# Swapping side chains on a nanobody against a CheY-like chemotaxis protein

Our target was a CheY-like chemotaxis protein: MKKFKDLECILLVDDDAPTNFIHTKMIQKSGVDVAIKAVTSAQEALDYITHTGAYEHTPDKMMQPGIIFLDINMPGLSGWDFIEEYRKLDSRFKIHVIIIMLTTSLNPADEAHAKSIAEIACFLHKPLKPETVVELSQRFFEEL

We began with this nanobody, numbered sequentially along the chain: EVQLVESGGGLVQAGGSLRLSCVASGIKRPPKEQAWYRQPPGNERDWVATIMVGEPDYADSVKGRFTVSRDNAKNTLYLQMNSLEPEDTATYYCWDHFYKIWGQGTLVTVSS

The predicted pose of the binder on its target:
């Protein structure tokens, strides 16, 4: 298992539960030592990050995500809407967090749009592969 | 408190070169990923280049002309800009992905 400083949790944000399950397995296969949390909406992701809603009274030891894998197309708040709400959050929820757009979209306009947004570190296509998890961890975090 | 300060901007003739610097202060860890963006007059901020552990990445419009580099001992990010064109005129900003902060910007004007 490989452990990275400040990478305690990976948050999967995708309205498709089977996709979250597959991506959880890919992260587990990567050999990166990290907790995995999957949510099915942008609002649930925001609630998890800020310890509100269903996550109110969560123990302090629940660490903020180091990596967020974010889908674009979700009902209600889209991945783009998530970014707008994320920008409004207190900096204590955002430092050390890397957001990666992970989508089935083949629309070049979506990729160009993601590149214009500084909060989005990468734009990737599904499915997430184990080697990609290692690569991203090494790119953004210090291996211990 | 982490701060980023850009410098090195100025007026240059087309075909000329400039080297921009972005000095980070208050950093307690070596940065992993930092980027340059630019905002042309009257336009939105555009991505220019990103430095990361592997190969740096560049916008198509600057490939082969611009080089991003970093001196971790000085906590300084650099952008070497060669073969400058009037379309490169913009305020250039540095961005740190880890700390989620911008610098104040440095103006580059390329005259024909």
């Amino acid at each position: 298992m490989k452990k990275f400083k400040d990478l305690e949790c990976i948050l999967l944000v995708d309205d498709d539960a089977p996709t979250n399950f597959i991506h959880t397995k890919m992260i587990q296969k990567s050999g990166v030592d990290v907790a995995i949390k999957a949510v099915t909406s942008a609002q649930e992701a925001l609630d998890y990050i800020t310890h509100t809603g269903a996550y109110e009274h969560t123990p302090d030891k629940m660490m903020q995500p180091g990596i967020i894998f974010l889908d674009i197309n979700m009902p209600g708040l889209s991945g783009w809407d998530f970014i707008e709400e994320y920008r409004k959050l207190d900096s204590r929820f955002k430092i050390h967090v890397i957001i990666i757009m992970l989508t089935t979209s083949l629309n070049p306009a979506d990729e160009a749009h993601a590149k214009s947004i500084a909060e989005i570190a990468c734009f990737l296509h599904k499915p997430l592969k184990p080697e990609t998890v290692v690569e991203l961890s090494q790119r953004f975090f210090e291996e211990l | 408190e982490v701060q980023l300060v850009e410098s090195g901007g100025g007026l240059v003739q087309a075909g000329g070169s400039l080297r921009l610097s972005c000095v980070a202060s208050g950093i307690k860890r070596p940065p992993k990923e930092q980027a340059w963006y630019r905002q042309p007059p009257g336009n939105e901020r555009d991505w220019v280049a990103t430095i990361m552990v592997g190969e740096p990445d560049y916008a198509d419009s600057v490939k082969g002309r611009f080089t991003v580099s970093r001196d971790n001992a000085k906590n300084t990010l650099y952008l070497q800009m060669n073969s400058l064109e009037p379309e490169d005129t913009a305020t250039y900003y540095c961005w740190d992905h880890f700390y989620k902060i911008w610098g104040q910007g440095t103006l580059v004007t390329v005259s024909s």

Every structure and outcome here was computed, and none was confirmed by experiment.

## E33Q

We started in CDR1 with E33Q, and predicted binding was stronger. The starting nanobody had no reliable placement on the target. Now its Gln33 hydrogen-bonded to the target's Arg139 and Ala121 backbone and rested against Phe140. An amide can donate hydrogen bonds where a carboxylate cannot, which may explain the gain. This variant became the reference, the design to build on and compare against.

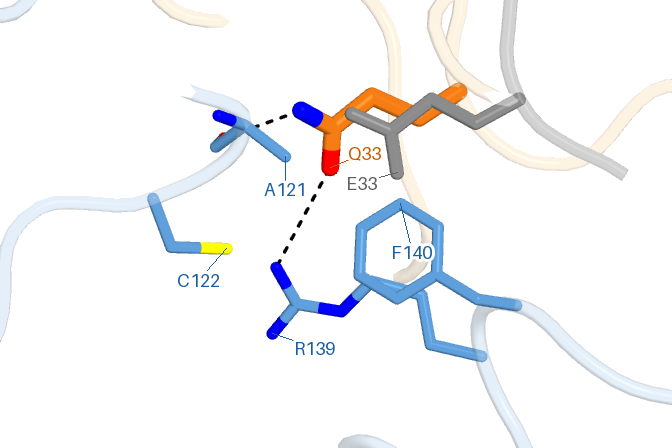
E33Q, with the old side chain in gray, the new one in orange, and target residues Ala121, Cys122, Arg139 and Phe140 in blue. Only one of the repeated predictions is pictured each time, with dashes for its possible hydrogen bonds; a bond that most other predictions lack is treated as absent in the text.

## Q33L, H97L and F98L

Next came Q33L in CDR1 with H97L and F98L in CDR3, and predicted binding was far weaker. In the reference, His97 lay against the target's Ala121, and Phe98 against its His96, Ile98 and Phe141. The variant could not be placed reliably. Leucine cannot make Gln33's side-chain hydrogen bonds, a plausible cost, but any of the three swaps could have contributed.

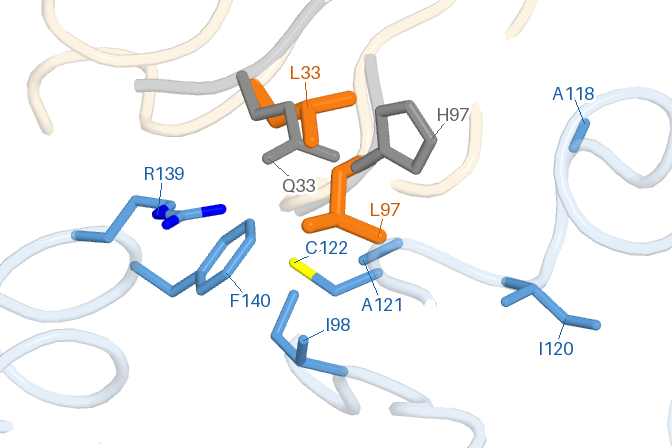
H97L and Q33L laid onto the reference's pose, near target residues Ala121, Arg139 and Phe140.

## V53L, H97Q and K100Q

Combining V53L in CDR2 with H97Q and K100Q in CDR3 was expected to reduce affinity. Val53 had no steady partner, while His97 touched the target's Ala121 and Lys100 hydrogen-bonded to its Val97 backbone. With no trustworthy arrangement for the variant, the contacts could not tell us which swap mattered.

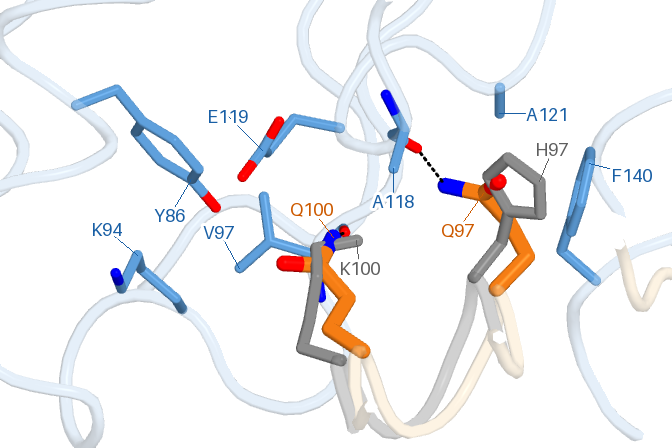
H97Q and K100Q among target residues Lys94, Val97, Ala118 and Ala121.

## M52W, H97Q and Y99F

With M52W in CDR2 and H97Q and Y99F in CDR3, predicted binding was far stronger. Met52 had only grazed the target's Arg139, whereas Trp52 packed against it, and a broad aromatic ring suits arginine's flat, charged end. Gln97 kept the contact with the target's Ala121 and added a hydrogen bond to its Ala118 backbone.

Position 99 stayed marginal, brushing the target's Ile95 instead of His96, and the nanobody's Phe98 gained contact with target Asp6. Positions 52 and 97 seemed the likelier contributors, though neither was isolated. All three swaps entered the reference.

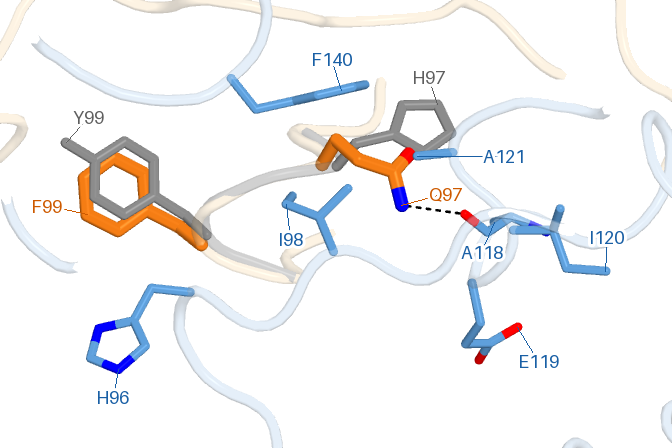
H97Q and Y99F beside target residues His96, Ala118 and Ala121.

## P31L, E55N and F99Y

P31L in CDR1, E55N in CDR2 and the reversal F99Y were together expected to enhance affinity. Positions 31 and 55 had no steady target contact before or after, and Tyr99 went back to skimming the target's His96. Elsewhere, the nanobody's Arg29 gained packing against target Lys5. Perhaps CDR1 had shifted, but the contacts offered no clear explanation. This variant became the reference.

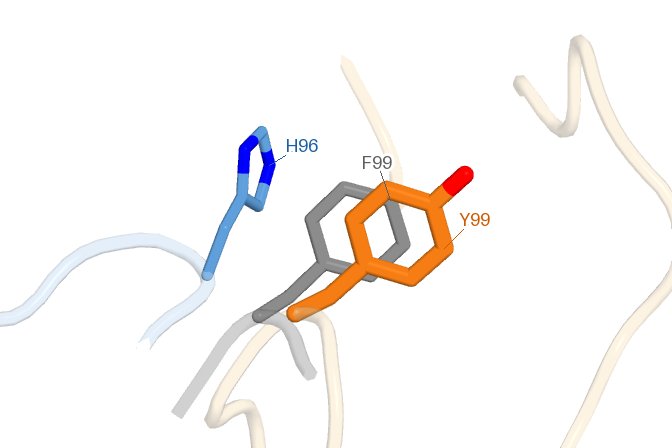
F99Y next to the target's His96.

## K100A

The single CDR3 swap K100A left predicted binding about the same. Lys100 had lain against the target's Lys94 and Val97 and hydrogen-bonded to the Val97 backbone. Alanine kept only the Lys94 contact, while the nanobody's Gln97 picked up target Ile98. So the lysine's hydrogen bond appeared dispensable, or its loss was offset. The reference kept Lys100.

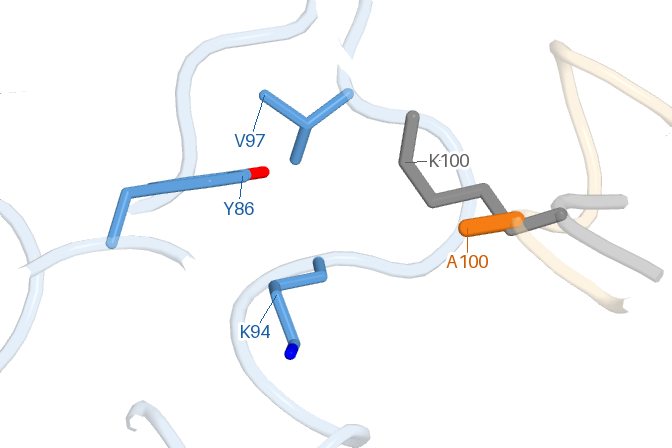
K100A with target residues Tyr86, Lys94 and Val97.

## W95R

W95R, also alone and in CDR3, made predicted binding far weaker. Trp95 had covered the target's Ala118 and hydrogen-bonded to its backbone, and with arginine no dependable complex emerged. A flexible, charged side chain was probably a poor substitute for a large ring over that small nonpolar residue.

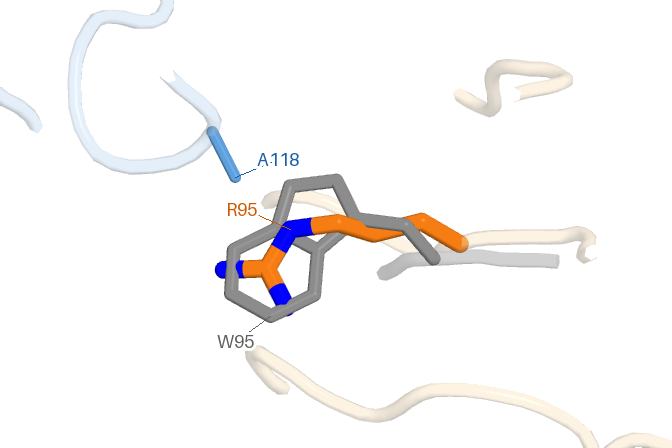
W95R beside the target's Ala118.

## Q33W, F98P and K100W

A variant carrying Q33W, F98P and K100W was expected to reduce affinity sharply. It had no convincing position on the target. Tryptophan may have crowded the spot where Gln33 bonded to the target's Ala121 and Arg139, and proline both removed Phe98's ring and restricted the CDR3 backbone. Added bulk at 100 was a third possibility, and we could not separate them.

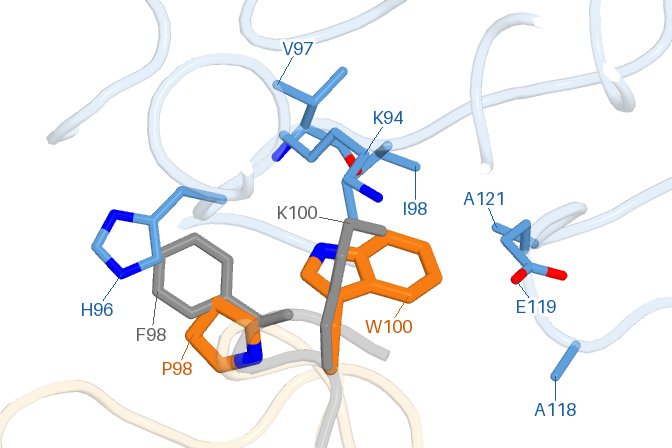
K100W and F98P laid onto the reference's pose, near target residues Lys94, His96, Val97 and Ile98.

## W52V, P56A and K100Q

Predicted binding was also far weaker with W52V and P56A in CDR2 plus K100Q. Val52 still touched the target's Arg139, and position 56 still had no steady partner. Gln100 lost the packing against target Lys94 and Val97, but kept the backbone hydrogen bond and added one to Tyr86. The nanobody's Tyr37 also bonded to the target's Lys115 backbone.

So extra hydrogen bonds were no guarantee of improvement. Valine may have covered Arg139 less well than tryptophan, though that swap was never tried alone.

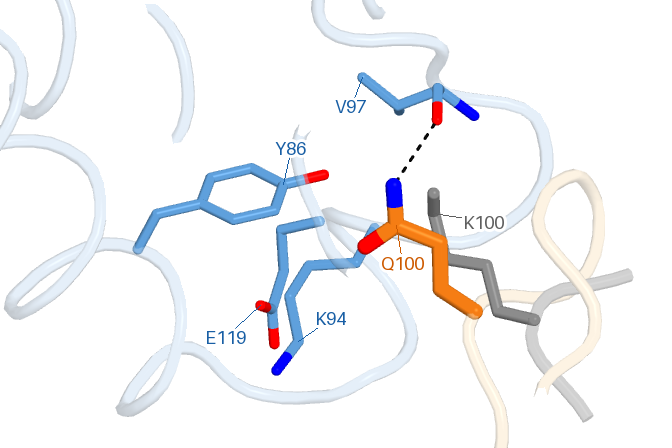
K100Q among target residues Tyr86, Lys94, Val97 and Glu119.

## D57E and K100N

Pairing D57E in CDR2 with K100N was expected to reduce affinity greatly. Asp57 had formed a salt bridge with the target's Lys115, and Lys100 had reached its Lys94 and Val97. The variant's placement was too uncertain to read. Since alanine had been tolerated at 100, simply losing lysine seemed an insufficient explanation.

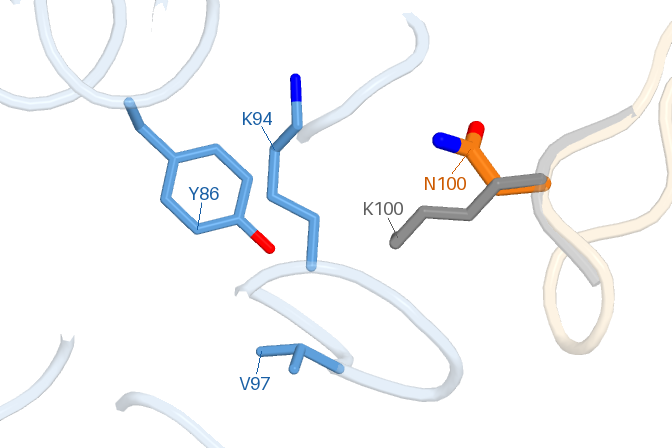
K100N laid onto the reference's pose, with target residues Tyr86, Lys94 and Val97.

## W95F and Q97I

Two CDR3 swaps, W95F and Q97I, gave far weaker predicted binding. Phe95 still touched the target's Ala118 and Ile97 its Ala121, but neither side chain can donate a hydrogen bond, and both bonds to the Ala118 backbone vanished. That was a plausible cost, even though the nanobody's Tyr37 gained a bond there. Position 97 also lost target Phe140, and Arg29 let go of target Lys5 and Asp6.

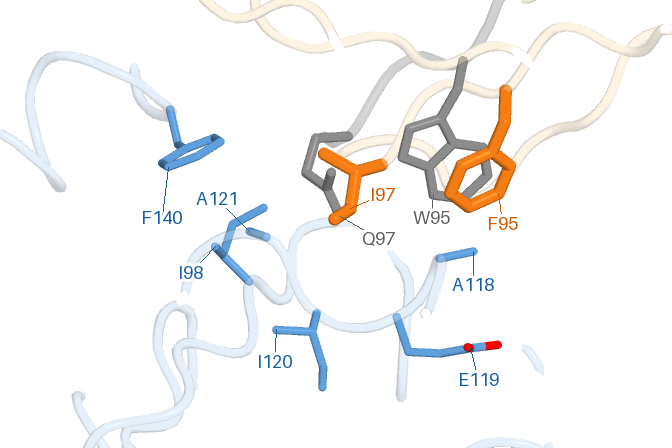
Q97I and W95F facing target residues Ala118, Ala121 and Phe140.

## K32D and Y99F

When K32D in CDR1 accompanied Y99F, predicted binding was much weaker. Lys32 had hydrogen-bonded to the backbone of the target's Gln138 and Phe141 and lain along Arg139, Phe140 and Phe141. The variant found no reliable fit. A helix's exposed terminal carbonyls generally favor a positive charge, so aspartate was the likelier culprit, especially as an earlier reference had carried Phe99.

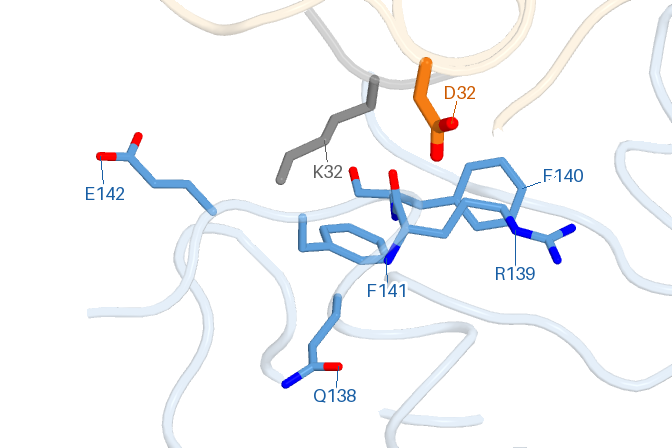
K32D beside the target's stretch from Gln138 to Glu142.

## R29F, F98L and Y99R

R29F in CDR1, with F98L and Y99R, was expected to reduce affinity substantially. Arg29 had formed a salt bridge with the target's Asp6, despite lying close to the like-charged Lys5, whereas Phe29 merely brushed target Glu142. Leu98 packed against the target's His96, Ile98 and Phe141, with a backbone bond to His96, but no longer reached Asp6. Arg99 found no steady partner. Losing both Asp6 contacts may have mattered.

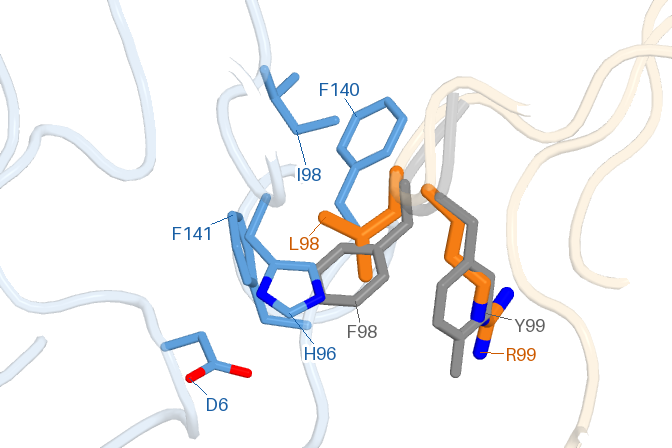
F98L and Y99R near target residues Asp6, His96, Ile98 and Phe141.

## P56T and D57E

With the neighboring CDR2 swaps P56T and D57E, predicted binding was stronger. Glu57 kept the salt bridge to the target's Lys115, and Thr56, like proline, made no steady contact. Longer reach or a freer backbone might have helped, but the contacts did not explain the gain. Both swaps entered the reference, and the result cast suspicion on asparagine in the earlier pairing of D57E with K100N.

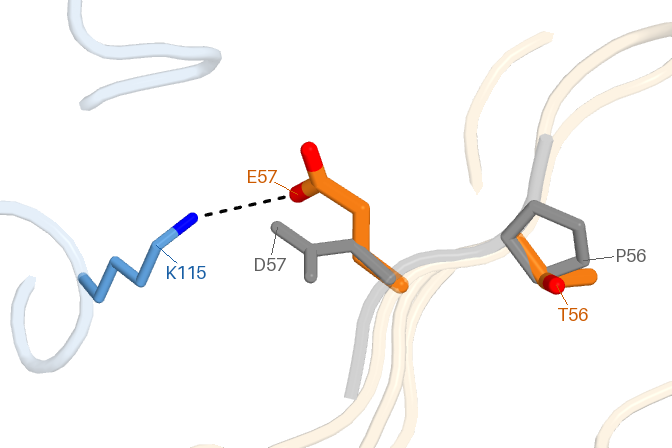
D57E and P56T with the target's Lys115.

## F98N and Y99I

Back in CDR3, F98N with Y99I was expected to reduce affinity. Asn98 hydrogen-bonded to the backbone of the target's His96 and Phe140 but gave up the ring's packing against Asp6, His96 and Phe141. Ile99 had no steady contact. Gln97 gained a bond to the target's Glu119 backbone, while Arg29 and Lys100 lost packing against target Lys5 and Val97, respectively. The new polar contacts apparently did not repay the lost packing.

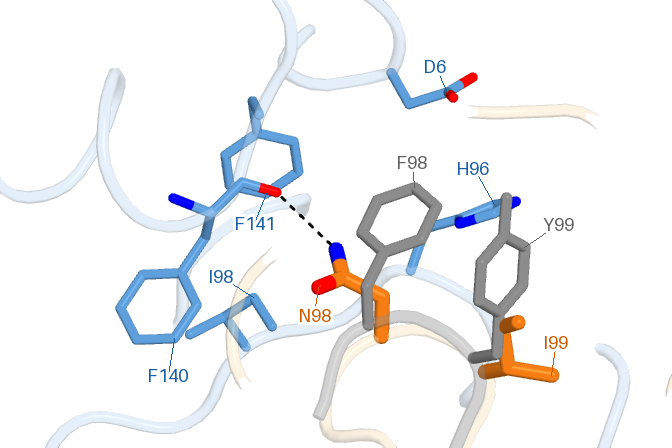
F98N and Y99I near target residues Asp6, His96, Phe140 and Phe141.

## P30H

On its own, P30H in CDR1 left predicted affinity essentially unchanged. Proline had scarcely reached the target's Glu142, while histidine packed against it and hydrogen-bonded through both backbone and side chain. Meanwhile, the nanobody's Arg29 left target Lys5 and Asp6 for Glu142 and the Phe140 backbone. It looked like an even trade, and the reference kept Pro30.

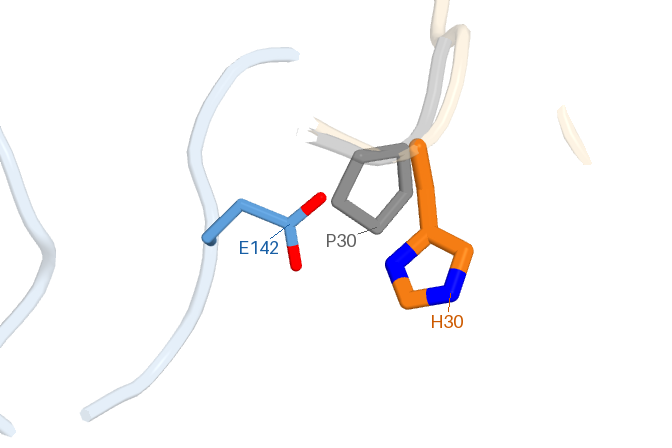
P30H beside the target's Glu142.

## P30H, W95Y and F98L

When P30H came with W95Y and F98L, predicted binding was weaker. His30 again engaged the target's Glu142. Tyr95 rested on target Ala118 without tryptophan's hydrogen bond, and Leu98 exchanged target Asp6 for Ile98 while keeping His96 and Phe141. Since P30H alone had been neutral, one or both CDR3 swaps were probably responsible.

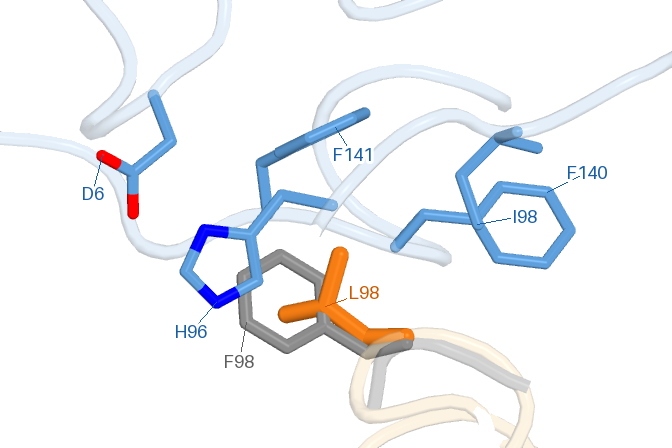
F98L among target residues Asp6, His96, Ile98 and Phe141.

## The design with P31L, E33Q, M52W, E55N, P56T, D57E and H97Q

The best design overall was the reference established by P56T and D57E. Its interface was confidently modelled, and its predicted binding was far stronger than at the start.

Its sequence was: EVQLVESGGGLVQAGGSLRLSCVASGIKRPLKQQAWYRQPPGNERDWVATIWVGNTEYADSVKGRFTVSRDNAKNTLYLQMNSLEPEDTATYYCWDQFYKIWGQGTLVTVSS

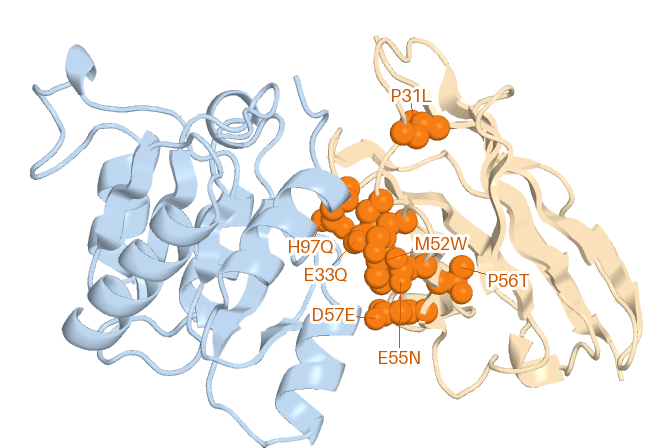
The whole final complex, with the target in pale blue, the nanobody in pale orange and the side chains that differ from the start as orange spheres.

So what did this target want from a binder? The predictions favored side chains that donated hydrogen bonds to its backbone while packing alongside: Lys32 at the target's Gln138 and Phe141, Gln33 at its Ala121, and Trp95 and Gln97 at its Ala118. Single swaps supported Gln33 and Trp95 most directly.

Around these, on the less certain evidence of combined swaps, they favored a large aromatic at 52 against the target's Arg139, phenylalanine at 98 against its Asp6, His96 and Phe141, an acid at 57 facing its Lys115, and arginine at 29 near its Asp6. The nanobody's framework contributed too, with Tyr37 and Trp102 on target Ala118 and Trp47 on target Lys115.

The predictions tolerated histidine at 30 and alanine at 100, although other replacements at 100 appeared only in variants with weaker predicted binding. They argued against acids at 32 and 33, arginine at 95, giving up the rings at 52 and 98, and trading the hydrogen-bond donors at 33, 95 and 97 for purely nonpolar side chains.